# A minibinder on the loops of a DNA ligase

The site on this DNA ligase posed a problem of mixed chemistry. It was built mostly from loops, with hydrophobic side chains lying among amides, hydroxyls, charges and exposed backbone. A binder had to cover the greasy parts while finding partners for any polar groups it cut off from water.

The target sequence, possibly a single domain of the enzyme: MKELLEVKKIFDSLASTSSRKEKERILEKYKNNRMFVECLQFLLDSNILTGISKNKICKNLNNTSHNELENIYDMLDYLIKNNTGRNIDVKTIQVFASKDEKLKDFIFNLATKSIKLGITYKTVDKIMPGLII

The starting design, a 79-residue minibinder that met the site with two helices: SIPFADMSPAERAFRHNNAERQRTLLRINQKNFPRARRELARAPPGSEDAKYLEGQIRAYHKVILRLKAALRDYRRQQQ

Predicted structure:
């Protein structure tokens, strides 16, 4: 979870600047960070559907079973494979996010693909060729 | 597109891994597409459930077509 908090800070940095040059510098600096790259690819790949909206991720699901996820890579793989937004899927993400309150909003926004980075496809392709189809 | 023979070994490996990822995504969406259609057939016509499922079905179809096209392009590069 410490490594994921560093990734969250990178995403926050990307979102907080309007400068294309600064966004490029951040991408260049962290382009070899596997966790950052996989989260970025998941967010930006329009072929990845999760089926979970911002409204769904906030549902009260106290009596719902869930699966256990050990890390962010498990979550990304789970959401790619289970993309129909079932209550068990939503609860699984809620339980995973509850492990660290500082990461909860980031995890929810990633799972719902609702993070706005202000990055064009062309900017990403310049720094990380072929990351996005 | 550039044929594989004109690419570096590293570029070929990258393109291969990307195609494998696309095949996995295609398989998953192709599995879920008929499920969504079966659920729509059981939903009351005009209901909110039916409207939601119709939207899901359109999204799966769009992604399936896009992935098939990308994989056709990959196969042409292998020539």
């Amino acid at each position: 979870m410490k490594e994921l908090l560093e990734v969250k800070k990178i995403f926050d940095s990307l979102a907080s600047t309007s400068s294309r040059k600064e966004k490029e510098r951040i991408l260049e600096k962290y382009k070899n960070n596997r966790m950052f790259v996989e989260c970025l690819q998941f967010l930006l790949d329009s072929n990845i559907l999760t089926g979970i909206s911002k409204n769904k991720i906030c549902k009260n699901l106290n009596n719902t079973s869930h699966n256990e996820l050990e890390n962010i890579y498990d979550m990304l793989d789970y959401l790619i494979k289970n993309n129909t937004g079932r209550n068990i899927d939503v609860k699984t993400i809620q339980v995973f996010a509850s492990k660290d309150e500082k990461l909860k909003d980031f995890i929810f926004n990633l799972a719902t693909k609702s993070i706005k980075l202000g990055i064009t496809y062309k900017t990403v392709d310049k720094i990380m060729p072929g990351l996005i189809i | 597109s550039i044929p594989f023979a004109d690419m570096s070994p590293a570029e070929r490996a990258f393109r291969h891994n990307n195609a494998e990822r696309q095949r996995t995504l295609l398989r998953i969406n192709q599995k879920n597409f008929p499920r969504a259609r079966r659920e729509l057939a059981r939903a009351p016509p005009g209901s909110e459930d039916a409207k939601y499922l119709e939207g899901q079905i359109r999204a799966y179809h769009k992604v399936i077509l896009r992935l098939k096209a990308a994989l056709r392009d990959y196969r042409r590069q292998q020539q």

Every gain, loss and tie described here was a computational estimate, and the structures were likewise computed rather than measured. Each mutant was compared with the parent sequence, meaning the best design up to that point, and its mutations were carried forward only if it ranked higher.

## The middle of the two helices

Binder mutant Leu25 to His, assessed against the target, showed a predicted loss in affinity. Leu25, on the first helix, had rested against the target's Ile48, pairing one aliphatic side chain with another. Histidine put a polar ring in that spot, which probably suited the isoleucine less well. The mutant could not be placed reliably on the target, so this inference rested on the parent's structure.

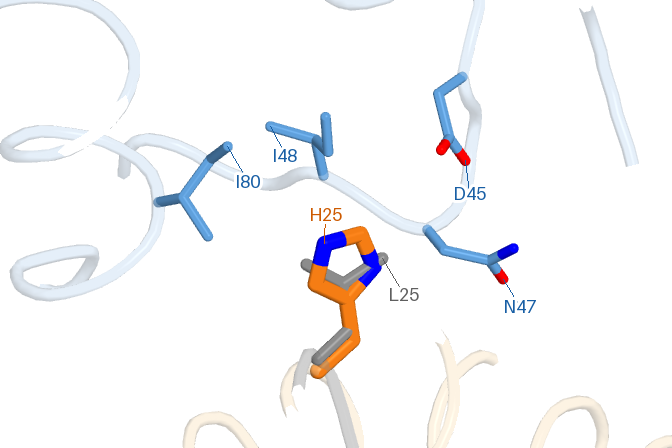
Binder Leu25 to His, with the old side chain in gray, the new one in orange, and target residues Asp45, Asn47, Ile48 and Ile80 in blue. The close-ups each come from a single predicted structure, whose polar contacts are dashed; the text follows the consensus of the predictions, so the two can differ.

The predicted affinity of the Ala59 to Tyr mutant sank below that of the parent sequence. Ala59, on the binder's second helix, had only grazed the target's Leu49. Such a light contact can look like room to grow, but a tyrosine ring may have needed more space than was there. No dependable model of the mutant complex emerged to confirm this.

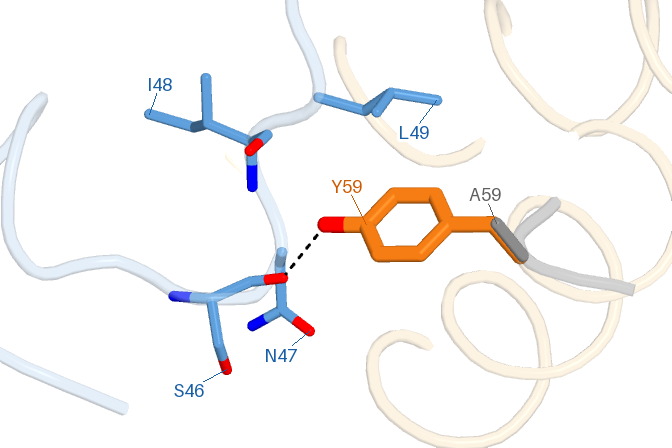
Binder Ala59 to Tyr beside target residues Ser46, Asn47, Ile48 and Leu49.

Put simply, Leu25 to Arg was predicted to make the binder stick far less tightly. The leucine that had lain on target Ile48 gave way to a long, charged side chain, and the binding geometry again became uncertain. Together with the histidine result, this suggested that the position tolerated polar groups poorly, perhaps because they had to shed water to fit there.

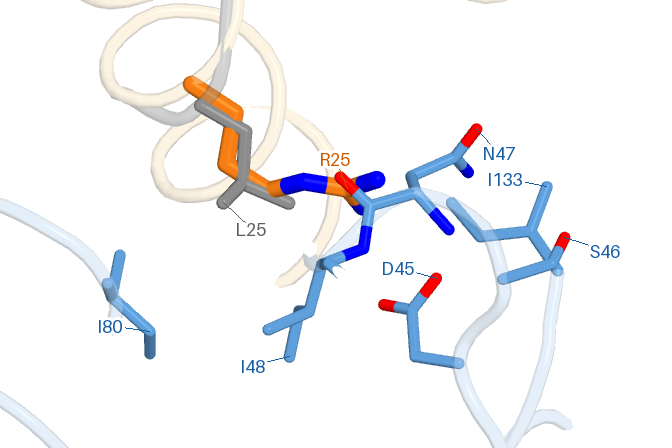
Binder Leu25 to Arg, laid onto the parent's pose, near target residues Asp45, Asn47, Ile48, Ile80 and Ile133.

With Arg21 to His and Leu25 to Ile together, the computed affinity stayed about where it was. On the binder's first helix, His21 still leaned on target Gln41 but lacked the arginine's salt bridge to Asp45, while Ile25 kept the contact with target Ile48 and added Asn47. Elsewhere, binder Asn18 gained a hydrogen bond to the backbone of target Gly130, binder Asn29 lost its bond to target Asn83, and binder Arg35 left target Thr84. Gains and losses may have cancelled, so neither mutation could be called neutral by itself, and neither was kept.

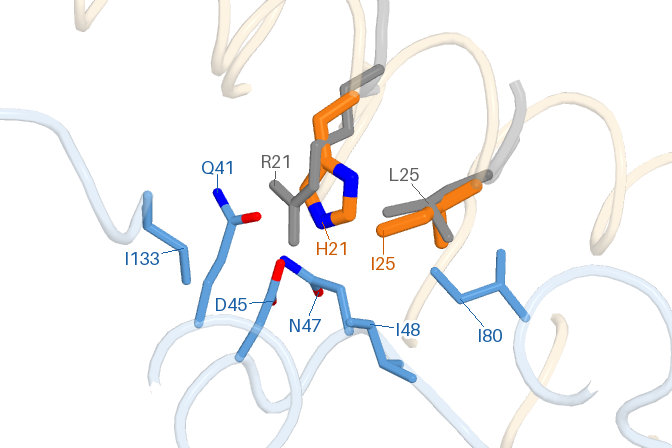
Binder Arg21 to His and Leu25 to Ile among target residues Gln41, Asp45, Asn47, Ile48, Ile80 and Ile133.

The double mutant Ile28 to Ser and Tyr52 to Phe registered a loss in modelled affinity. In the parent, binder Ile28 had nestled against target Ile80 and Lys81, while Tyr52, on the second helix, had both touched target Lys56 and hydrogen-bonded to it. Serine removed most of the nonpolar surface at one position, and phenylalanine removed the hydroxyl at the other. Either could have been responsible, and the mutant's placement was too uncertain to offer a clue.

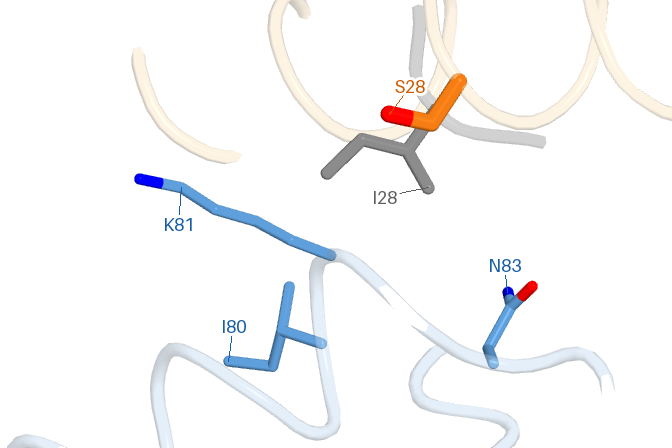
Binder Ile28 to Ser, laid onto the parent's pose, with target residues Ile80, Lys81 and Asn83.

The Asn29 to Leu mutant's predicted affinity dropped far below the parent's. Asn29, on the binder's first helix, had formed a hydrogen bond with target Asn83. Leucine is similar in size, but its side chain can neither donate nor accept such a bond, so it may have left the target's amide covered and unpartnered. There was no trustworthy bound structure in which to check.

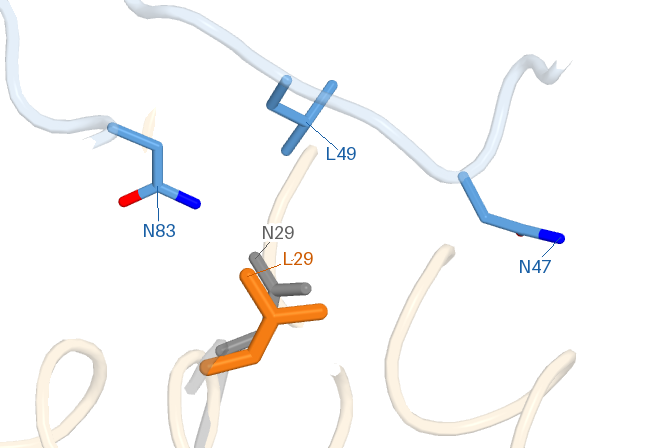
Binder Asn29 to Leu, superimposed on the parent's pose, with target residues Asn47, Leu49 and Asn83.

Val63 to Trp was expected to make the binder hold the target much less tightly. Val63, on the second helix, had fitted against target Asn47 and Leu49, whereas the tryptophan mutant found no convincing arrangement. Both side chains are hydrophobic, so size was the likelier problem: an indole ring in a space suited to valine could have pushed the helix off the loop.

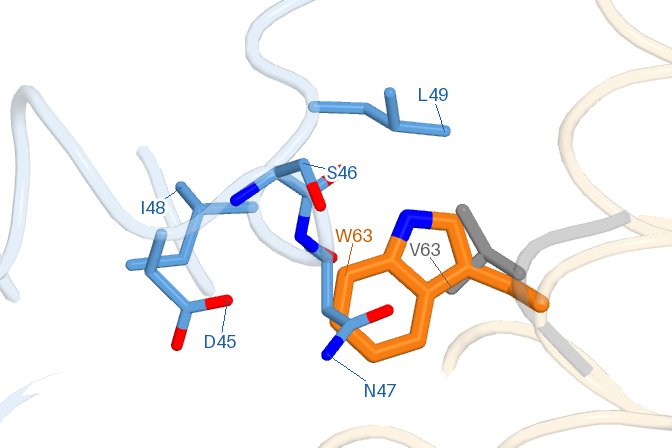
Binder Val63 to Trp, laid onto the parent's pose, beside the target loop from Asp45 to Leu49.

## Polar contacts along the target's loops

With Arg66 to Lys, the binder's predicted affinity fell. Arg66, on the second helix, had hydrogen-bonded to target Ser46 and Asn47, but lysine reached only Ser46. Because the charge was unchanged, the difference probably lay in arginine's broad guanidinium group, which can span neighbouring acceptors more readily than lysine's compact amine.

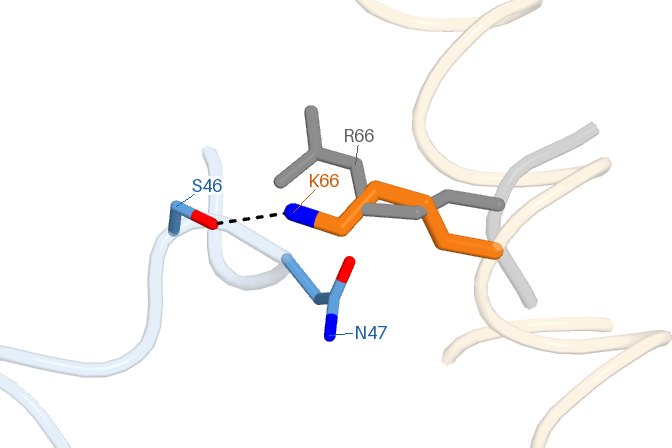
Binder Arg66 to Lys with target residues Ser46 and Asn47.

Mutant Asn32 to Leu showed essentially no change in computed affinity and was not carried forward. On the binder's first helix, leucine preserved the contact with target Thr84 but gave up the hydrogen bond to Asn83. Binder Glu11, Arg15 and Leu25 picked up contacts with target Pro129, Gly130 and Ile80, respectively, while binder Phe14 and Arg35 lost theirs with target Gly130 and Thr84. The same substitution had been very costly at binder position 29, so asparagines bonded to the same target residue were not equally replaceable.

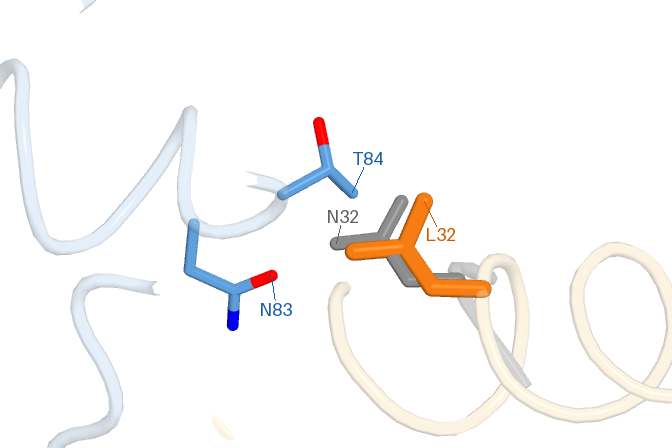
Binder Asn32 to Leu with target residues Asn83 and Thr84.

The Tyr52 to Trp mutant's predicted affinity rose above the parent's, and it became the new parent sequence. The tyrosine's packing and hydrogen bond with target Lys56 were replaced by a contact with target Gly51. Glycine leaves the backbone accessible, and a broad, flat indole may have covered it well enough to outweigh the lost bond.

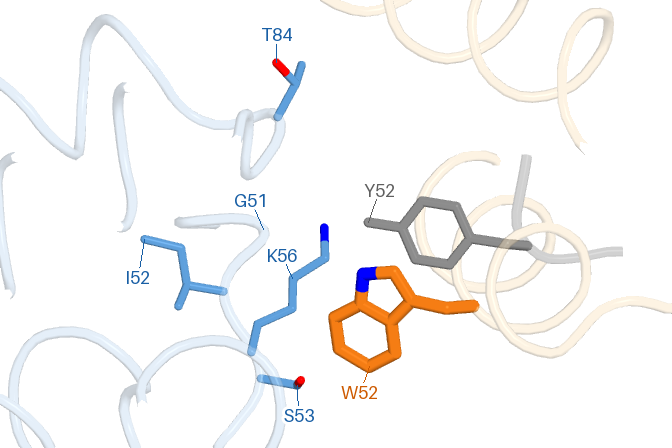
Binder Tyr52 to Trp among target residues Gly51, Ile52, Ser53, Lys56 and Thr84.

Tyr60 to Ile left the binder predicted to stick about as tightly as before, so the tyrosine stayed. In the new parent, this second-helix residue lay against target Leu49 and Asn83 and hydrogen-bonded to the latter's side chain and backbone. Isoleucine merely brushed target Leu49, Asn83 and Thr84. The contacts did not explain why giving up so much cost so little.

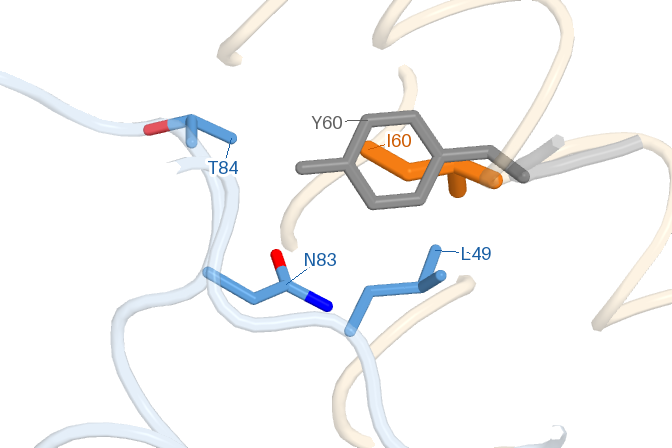
Binder Tyr60 to Ile with target residues Leu49, Asn83 and Thr84.

## The first helix opposite target Gln41 and Asp45

With Arg21 to Pro, the modelled affinity fell. The arginine's contact with target Gln41 and salt bridge to Asp45 disappeared, and proline settled against target Ile133 instead. Binder Tyr60 also lost a hydrogen bond to target Asn83. New contacts from binder Pro3 to target Arg34, and from binder Phe4 to target Gly130 and Leu131, apparently did not make up the difference. Proline may also have strained the helix.

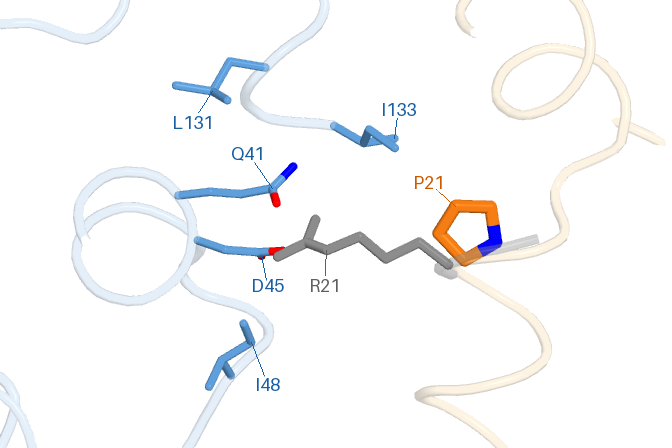
Binder Arg21 to Pro near target residues Gln41, Asp45, Ile48, Leu131 and Ile133.

Mutant Arg21 to Ser, assessed against the target, gave a large predicted loss in affinity. Serine kept neither the salt bridge to target Asp45 nor any other lasting contact, and binder Arg66 lost its bond to the backbone of target Ser46. Histidine, proline and serine had all lacked the salt bridge, yet only serine lost touch with the target altogether. Packing at this position therefore seemed to matter alongside charge, although histidine had been tested only with a second mutation.

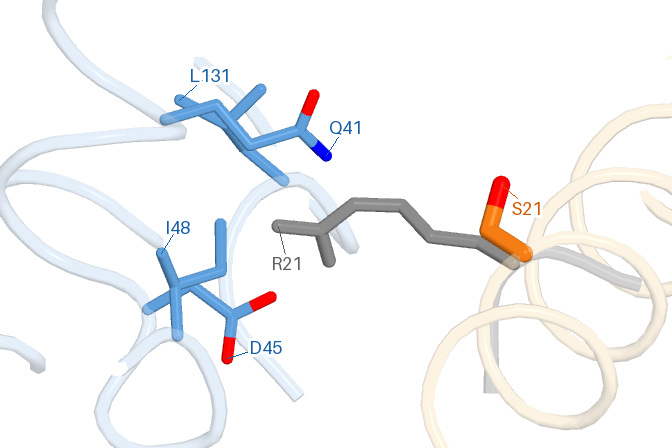
Binder Arg21 to Ser near target residues Gln41, Asp45, Ile48 and Leu131.

## The edges of the interface

The Glu39 to Met mutant's computed affinity climbed above the parent's, and the mutation was kept alongside Trp52. Glu39, late in the binder's first helix, had only skimmed target Arg86, forming no salt bridge despite their opposite charges. Methionine lay against target Thr84. A flexible nonpolar chain probably suited the threonine's methyl group and was easier to withdraw from water than a carboxylate.

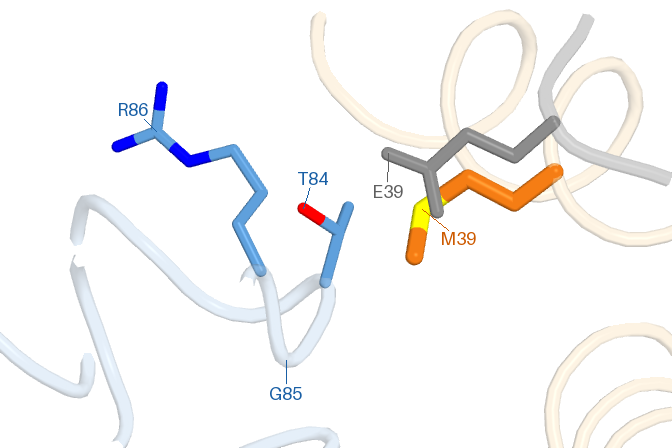
Binder Glu39 to Met with target residues Thr84, Gly85 and Arg86.

Arg66 to Lys, repeated in this newer parent, was again predicted to loosen the binder's hold. This time lysine kept hydrogen bonds to target Ser46 and Asn47 but missed the arginine's bond to the Ser46 backbone. In both backgrounds it reproduced only part of the network, supporting the inference that the shape of the guanidinium group mattered.

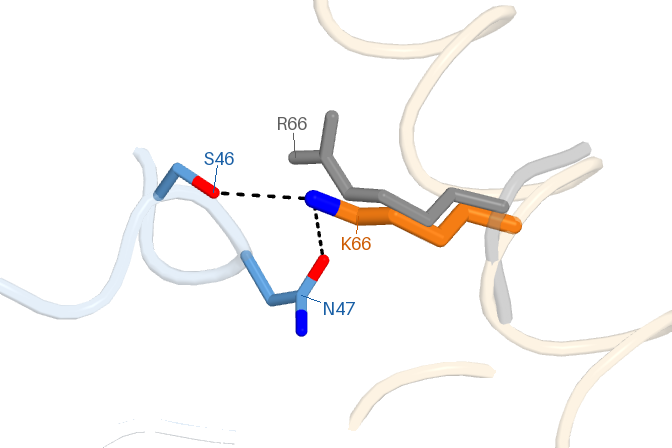
Binder Arg66 to Lys beside target residues Ser46 and Asn47.

With Arg15 to Ala, the predicted affinity rose, and this mutant became the parent sequence. Neither side chain made a persistent contact with the target, so the interface offered no direct explanation. Alanine might have steadied the binder's first helix or eased repulsion among its many arginines, but that remained conjecture.

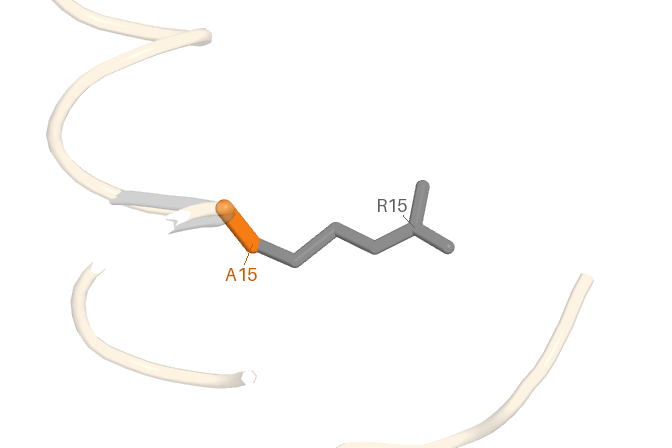
Binder Arg15 to Ala, with no target residue close enough to be drawn.

## Nonpolar surfaces at target Leu49 and Pro129

Mutant Tyr60 to Ile, now made in a parent carrying Met39 and Ala15, showed a gain in predicted affinity and was adopted. The tyrosine's hydrogen bonds to target Asn83 were lost as before, but isoleucine now sat against target Leu49, which it had previously only brushed. Binder Phe14, Leu25 and Ala36 gained contacts with target Pro129, Ile48 and Thr84, respectively, while binder Asn18, Arg35 and Trp52 lost theirs with target Ile133, Arg86 and Ser53. The binder may have seated itself differently, which would explain why a formerly neutral mutation helped here.

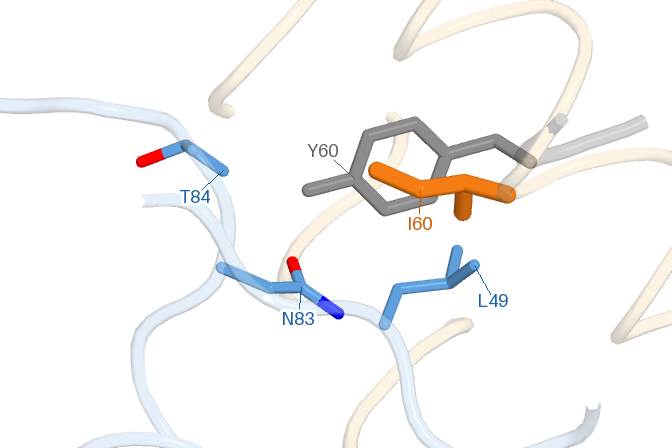
Binder Tyr60 to Ile beside target residues Leu49, Asn83 and Thr84.

The mutant combining Phe14 to Ile with Gln22 to Ser rose above the parent in predicted affinity, and both mutations were kept. On the binder's first helix, Phe14 had covered target Pro129 and Gly130, whereas isoleucine met only Pro129. Binder Gln22 had rested on target Ile133, which serine scarcely reached. These reduced contacts did not account for the gain, and neither mutation could be credited separately.

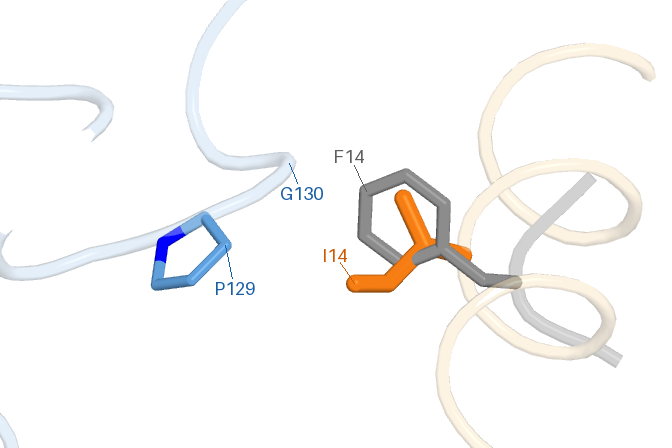
Binder Phe14 to Ile with target residues Pro129 and Gly130.

## The interface as a whole

The best design of the series carried Phe14 to Ile, Arg15 to Ala, Gln22 to Ser, Glu39 to Met, Tyr52 to Trp and Tyr60 to Ile. It ranked far above the starting design, and its interface was predicted with confidence.

Its sequence: SIPFADMSPAERAIAHNNAERSRTLLRINQKNFPRARRMLARAPPGSEDAKWLEGQIRAIHKVILRLKAALRDYRRQQQ

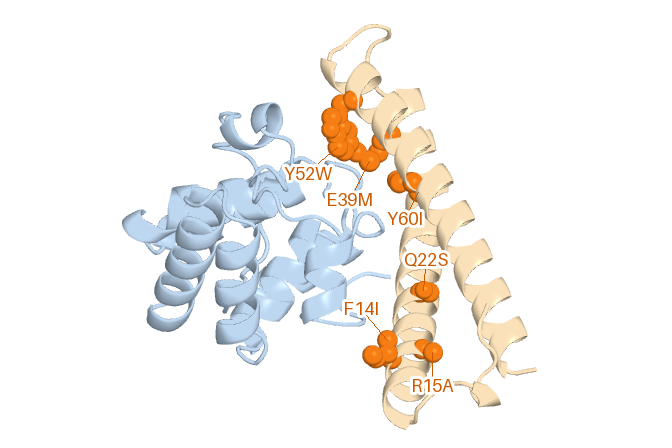
The whole final complex, with the target in pale blue, the binder in pale orange, and side chains that differ from the start as orange spheres.

In this model, binder Trp52 lay against target Gly51, Lys56, Thr84 and Gly85, and binder Met39 reached target Thr84 and Arg86. Binder Asp49 formed a salt bridge with target Lys56, binder Gln56 hydrogen-bonded to the backbone of target Thr50 and Asn83, and binder Arg35 sat close to the like charge of target Arg86. Those last three binder positions were never mutated, so their importance remained unknown.

The predictions favored compact nonpolar side chains against the target's Asn47 to Leu49 stretch: leucine or possibly isoleucine at binder position 25, alanine at 59, valine at 63 and, in the later background, isoleucine at 60. Around these they favored tryptophan at 52, methionine at 39 and alanine at 15. Support for binder Ile14, Ser22 and Ile28 came only from double mutants. The preferred polar anchors were binder Arg21 at target Gln41 and Asp45, binder Asn29 at target Asn83, and binder Arg66 at target Ser46 and Asn47. The changes to avoid in the binder, by the same predictions, were polar or charged residues at 25, large aromatics at 59 and 63, serine or proline at 21, leucine at 29 and lysine at 66.